# Designing a minibinder for a bacteriocin immunity protein

The target is a bacteriocin immunity protein from Lactococcus.

Target sequence: MEKFAISNDQEFLEILYNYALNLNIKDRERKIVQLGRKELENKVYSLSVANRMVASFQREAISSRLSKDTSVLYNSLKDYISKNIPLGTPRVAGINAAYDL

Starting binder: SNEELMQYKIEKIKSLSDEEKIKIINNYITAFENFLNAMIKYGKDKDMQKEISDVIKRLKKKLKEGEDLTEILEEAIKMDFKLDDYLN

This is the structural model for those sequences.
Amino acid sequence: MEKFAISNDQEFLEILYNYALNLNIKDRERKIVQLGRKELENKVYSLSVANRMVASFQREAISSRLSKDTSVLYNSLKDYISKNIPLGTPRVAGINAAYDL
Amino acid sequence: SNEELMQYKIEKIKSLSDEEKIKIINNYITAFENFLNAMIKYGKDKDMQKEISDVIKRLKKKLKEGEDLTEILEEAIKMDFKLDDYLN
């Protein structure tokens, strides 16, 4: 699976700025990116933001496939979460945390 | 890799207390119920819906019957990674 490393909050924010401008992602995926970006700008805890973005992408993926570029972001966020979340948290646990779109 | 992360989780759960294992198993069951409900809502993939439903029933039955908690939790972890892969 394609993914990139996310090492800190500043890097996370820069990635979201870049993804908001990506012409190859779907409108609903862009909205998720924009909501996550706004939360990071407002100093919301970055793992909470990552978890809600992952939940939102999971919900979208059930209804329709993620774009290729969004799938890369999704996998990267899951990796970031996995490095920092307790052993007993399911990877698919987040659907109820999703943004209201 | 996801295989390496899965095997890491499977190894690390062996050191948990029975109480912790039960709590985590219930977390996985809840997550699978929510995933199944979302799939039903969007009318997606009846074969996967059945598989998720069967896993939920099996995990609950094994837990009630007092089967090996580590084995139950391993099954839950494997299904979790399968559902995660399904979304890709």
């Amino acid at each position: 699976m394609e993914k990139f490393a996310i090492s800190n909050d500043q890097e996370f924010l820069e990635i979201l700025y870049n993804y908001a401008l990506n012409l190859n992602i779907k409108d609903r995926e862009r909205k998720i990116v924009q909501l996550g970006r706004k939360e990071l700008e407002n100093k919301v805890y970055s793992l909470s933001v990552a978890n809600r973005m992952v939940a939102s992408f999971q919900r979208e993926a059930i209804s329709s496939r993620l774009s290729k570029d969004t799938s890369v972001l999704y996998n990267s966020l899951k990796d970031y979460i996995s490095k920092n979340i307790p052993l007993g948290t399911p990877r698919v646990a987040g659907i109820n945390a999703a943004y209201d779109l | 890799s996801n295989e390496e992360l899965m095997q890491y989780k499977i190894e690390k759960i062996k050191s948990l207390s029975d109480e912790e294992k039960i709590k985590i198993i219930n977390n996985y069951i809840t997550a699978f119920e929510n995933f199944l409900n979302a799939m039903i809502k969007y009318g997606k993939d009846k074969d996967m819906q059945k598989e998720i439903s069967d896993v939920i029933k099996r995990l609950k039955k094994k837990l009630k019957e007092g089967e090996d908690l580590t084995e139950i939790l391993e099954e839950a972890i494997k299904m979790d990674f399968k559902l995660d892969d399904y979304l890709n």

None of these binders has been made or assayed; structures and outcomes alike are computed predictions.

## Helix 2 and its neighbors

Problem: What does N2D+A38L do to the starting binder?

Solution: The mutant ranks higher and becomes the current lead. Position 2 trades contact with target M1 for a salt bridge to target R91. L38 rests against target I62 and I95, which alanine hardly reaches. Either substitution may help, although binder N88 loses its hydrogen bond to target S71.

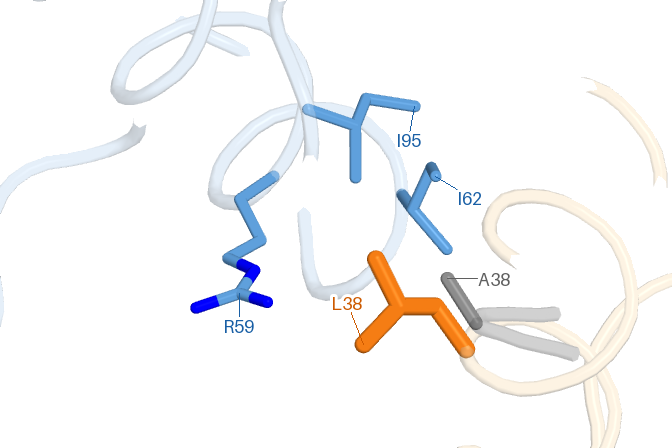
A38L near target R59, I62 and I95, with the old side chain gray, the new one orange and target residues blue. Here and below, any dashes link polar atoms that lie close in one sampled model; the discussion ignores those that don't recur across predictions.

Problem: How does K44Q+D80T compare with the current lead?

Solution: It ranks far lower, with no reliable placement on the target. In the lead, K44 hydrogen-bonds to the backbone of target S63, and D80 to that of target R91 and V92. Threonine may be unable to replace the carboxylate's bonds, but either substitution could be responsible.

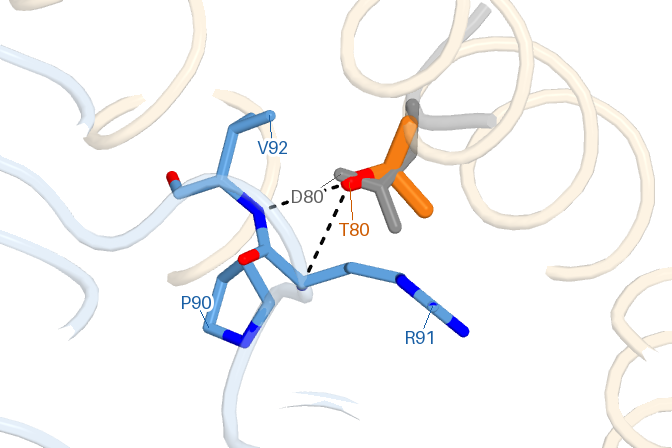
D80T beside target P90, R91 and V92.

Problem: What follows from K9A+I13A in helix 1?

Solution: Binding is less likely, by the model. Both original side chains lie against target L87, and K9 also hydrogen-bonds to the backbone of target T89. The alanines only graze that leucine, suggesting that covering it takes longer side chains.

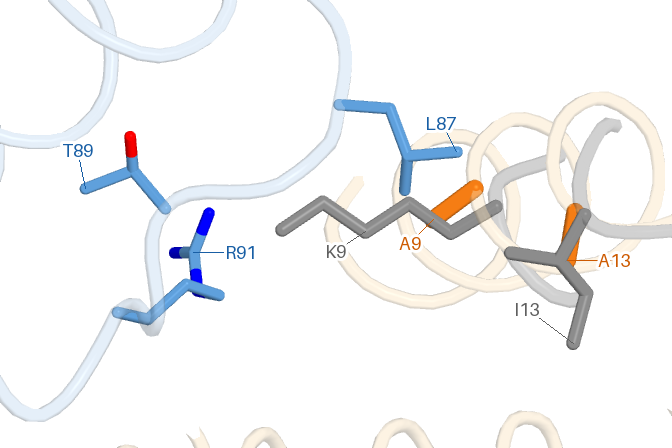
K9A+I13A with target L87, T89 and R91.

Problem: How does the binder fare with F35W+L87Q?

Solution: It ranks far lower, and its bound position is uncertain. The lead's F35 meets target I62, V92 and I95, while its L87 meets target Q58, A61 and I62. Tryptophan may crowd this largely nonpolar surface, and glutamine may be too polar for it.

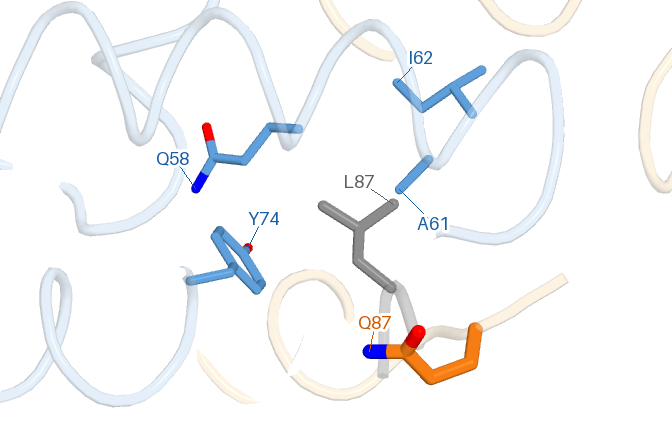
L87Q, superimposed on the lead's pose, near target Q58, A61, I62 and Y74.

Problem: What happens with A31I+N34H in helix 2?

Solution: This mutant ranks far higher and becomes the current lead. I31 keeps alanine's contacts with target P90, V92 and A93 and adds I95. Where N34 only brushes target N96, H34 lies against I95 and N96 and hydrogen-bonds to the I95 backbone. Together they seem to cover this stretch more fully. Nearby, binder N27 swaps contact with target P90 for a hydrogen bond to the G88 backbone.

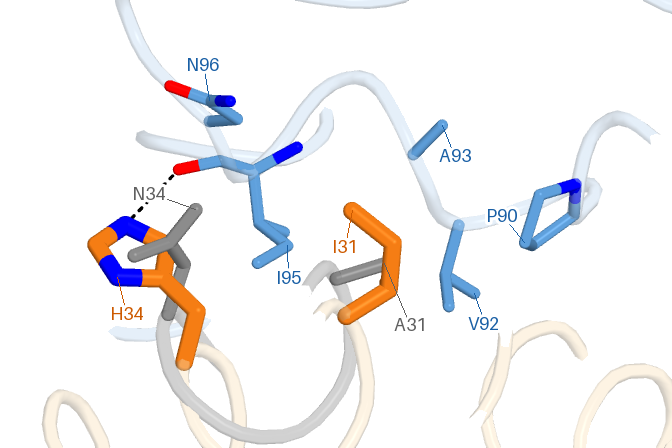
A31I+N34H alongside target P90, V92, A93, I95 and N96.

Problem: Where does L5Y+Y28M rank?

Solution: It ranks lower than the current lead. Y5 reaches target S82 and R91, whereas leucine only skims R91, and M28 keeps tyrosine's contact with target P90. However, binder I31 loses target P90 and binder N27 loses its bond to target G88, which may outweigh the gain.

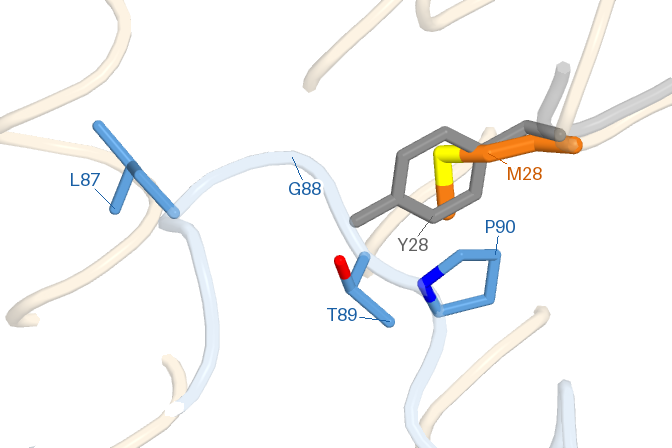
Y28M beside target L87, G88, T89 and P90.

## The face formed by helices 2 and 4

Problem: What is the effect of L5R+L87Q?

Solution: By the model, this mutant is far less likely to bind. Replacing a leucine that makes little contact, R5 forms a salt bridge with target D79 but approaches the like charge of target K3. Q87 hydrogen-bonds to the backbone of target Q58 yet gives up leucine's contact with I62. The new polar links apparently fail to compensate.

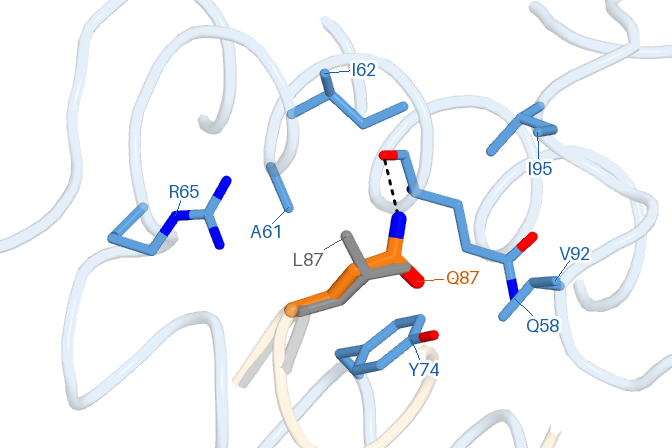
L87Q near target Q58, A61, I62 and Y74.

Problem: How does F35Y+Y42Q fare?

Solution: It ranks far lower, and no dependable complex emerges. In the lead, both rings touch target I62, with Y42 also covering target S63. A hydroxyl at position 35 may be costly to bury, while glutamine removes an aromatic surface.

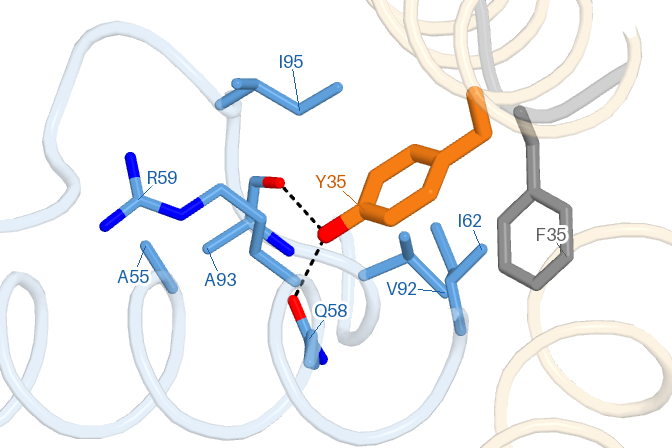
F35Y among target residues including Q58, I62, V92 and I95.

Problem: What does I31A+E67G do?

Solution: The mutant ranks far lower. Alanine loses isoleucine's contacts with target V92 and I95, and binder H34 loses its bond to the target I95 backbone. Position 67 has no lasting target contact either way, so position 31 is the likelier cause, though glycine could loosen the binder's loop.

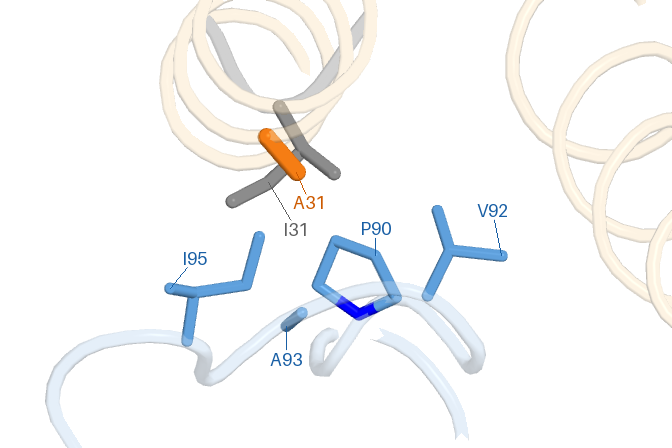
I31A facing target P90, V92, A93 and I95.

Problem: What comes of I31R+D84T?

Solution: Binding becomes far less likely, by the model. R31 hydrogen-bonds to the backbone of target P90 and V92 but lacks isoleucine's contact with I95. T84 forfeits aspartate's salt bridges to target K78 and R91. Both nonpolar fit and charge pairing probably suffer.

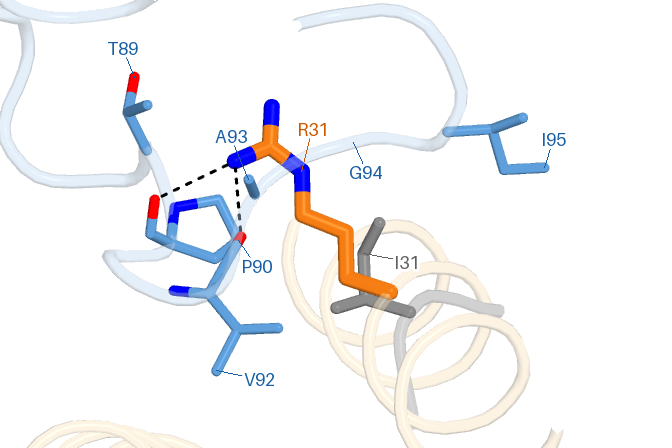
I31R near target P90, V92, A93, G94 and I95.

Problem: How does L38F+D84E compare?

Solution: It ranks lower. F38 touches target I95 as well as leucine's partner I62, and E84 retains the bonds to target Y74, K78 and R91. Binder H34 shifts its hydrogen bond from the target I95 backbone to N96. These contacts do not clearly explain the drop.

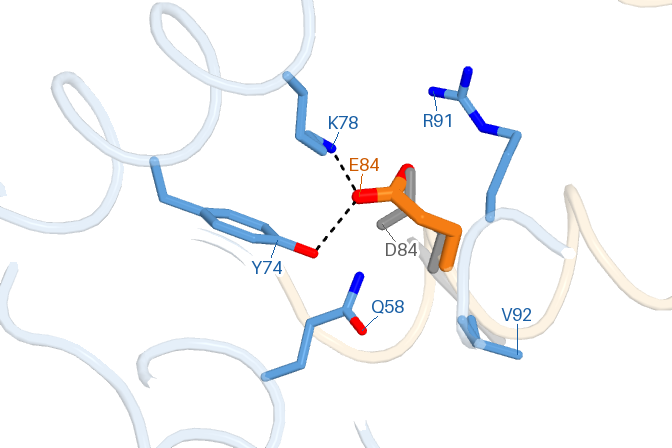
D84E with target Q58, Y74, K78, R91 and V92.

Problem: What happens when helix 2 carries I24E+L38E?

Solution: The design ranks far lower. Position 24 loses target G88, and position 38 now scarcely reaches target I62. Binder I13 and L16 also come away from target L87. Charged side chains seem poorly suited to these nonpolar contacts.

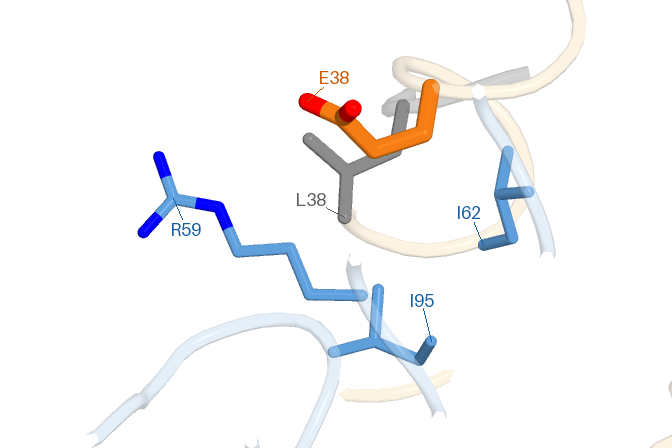
L38E beside target R59, I62 and I95.

Problem: Where does L5F+L87Y leave the binder?

Solution: It is far less likely to bind, by the model. F5 touches target S82 instead of skimming R91. Y87 meets target R65 and abandons leucine's partners Q58, A61 and I62, suggesting that the ring does not fit the same space.

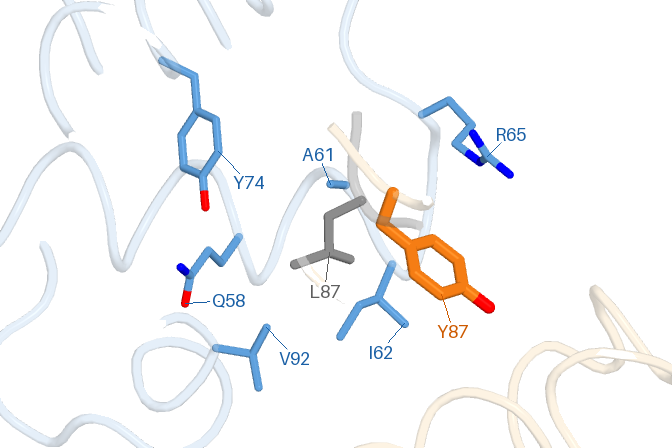
L87Y near target Q58, A61, I62 and R65.

Problem: What does K9Q+L87K change?

Solution: This mutant ranks far lower and cannot be placed reliably. It alters the lead's K9, which contacts target L87 and T89, and puts a charge where binder L87 meets target A61 and I62. Burying that charge could be costly.

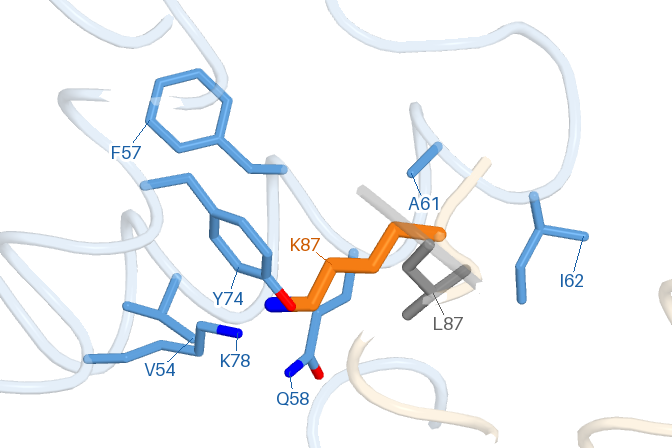
L87K, superimposed on the lead's pose, near target Q58, A61, I62 and K78.

## Around target R91 and I62

Problem: How does D80I+F81Y in helix 4 fare?

Solution: It ranks far lower, without a trustworthy bound structure. In the lead, both positions touch target R91. Isoleucine's side chain cannot reproduce aspartate's hydrogen bonds to the target backbone, a plausible cause, although the tyrosine may contribute.

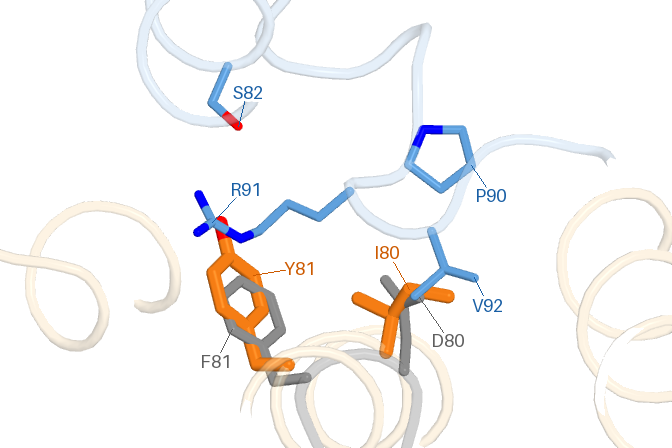
D80I+F81Y with target S82, P90, R91 and V92.

Problem: What follows from L5E+K44V?

Solution: The mutant is more likely to bind, by the model, and becomes the current lead. E5 forms a salt bridge with target R91, which leucine only skims. V44 stays against target S63 without lysine's hydrogen bond, and binder Y86 gains contact with target R65. The added charge pair may help, but neither substitution is tried alone.

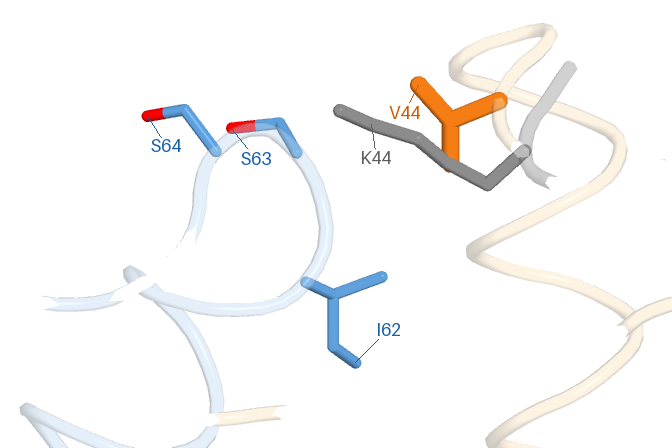
K44V beside target I62, S63 and S64.

Problem: What is the result of D45W+D80E?

Solution: It ranks far lower, leaving the binding geometry unresolved. Tryptophan cannot keep the salt bridge from binder D45 to target R65. Glutamate preserves the charge at position 80, but may be too long for the hydrogen bonds to the target backbone.

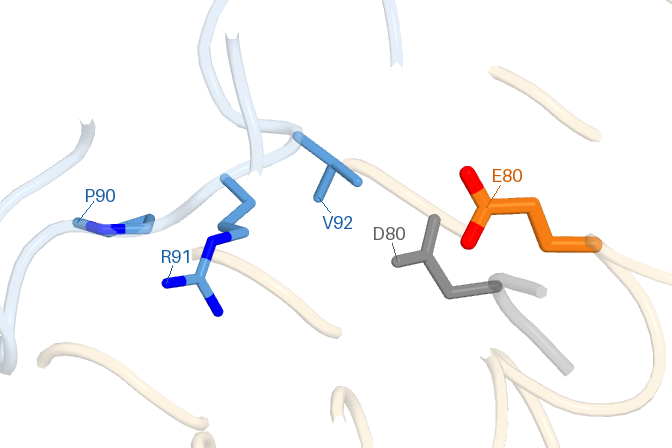
D80E next to target P90, R91 and V92.

Problem: How does F35V+Y42F compare with the current lead?

Solution: By the model, it is far less likely to bind. F42 keeps tyrosine's contacts with target I62 and S63, whereas V35 retains target I95 but loses I62 and V92. Binder I31 also loses target I95. An underfilled space at position 35 seems the likelier explanation.

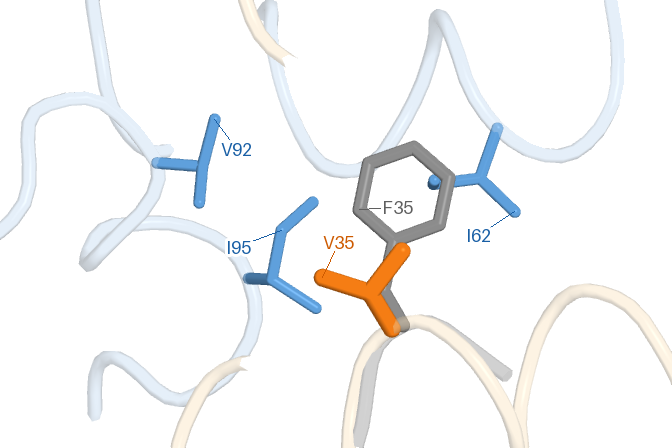
F35V facing target I62, V92 and I95.

## The whole interface

The best design carries N2D+L5E+A31I+N34H+A38L+K44V and ranks far higher than the start, with a confidently predicted interface.

Final binder: SDEEEMQYKIEKIKSLSDEEKIKIINNYITIFEHFLNLMIKYGVDKDMQKEISDVIKRLKKKLKEGEDLTEILEEAIKMDFKLDDYLN

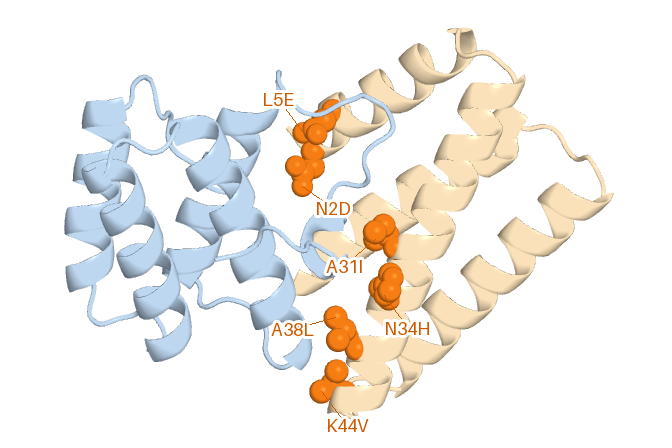
The final complex, with the target pale blue, the binder pale orange and side chains that differ from the start as orange spheres.

The predictions favor a closely fitted nonpolar center: binder I31, F35, L38 and L87 over the surface formed by target I62, V92 and I95, with H34 alongside. They also favor side chains at binder positions 9 and 13 long enough to cover target L87. Acidic residues suit the region around target R91, where binder D80 bonds to the backbone, D84 pairs with target K78 and R91, and D2 and E5 add salt bridges.

Because substitutions come in pairs, lessons about single positions remain inferences. The predictions argue against shrinking binder position 31, resizing or adding a hydroxyl to F35, placing charge at 24, 31 or 38, exchanging binder L87 for a polar or aromatic residue, and replacing D80 or D84, even with glutamate.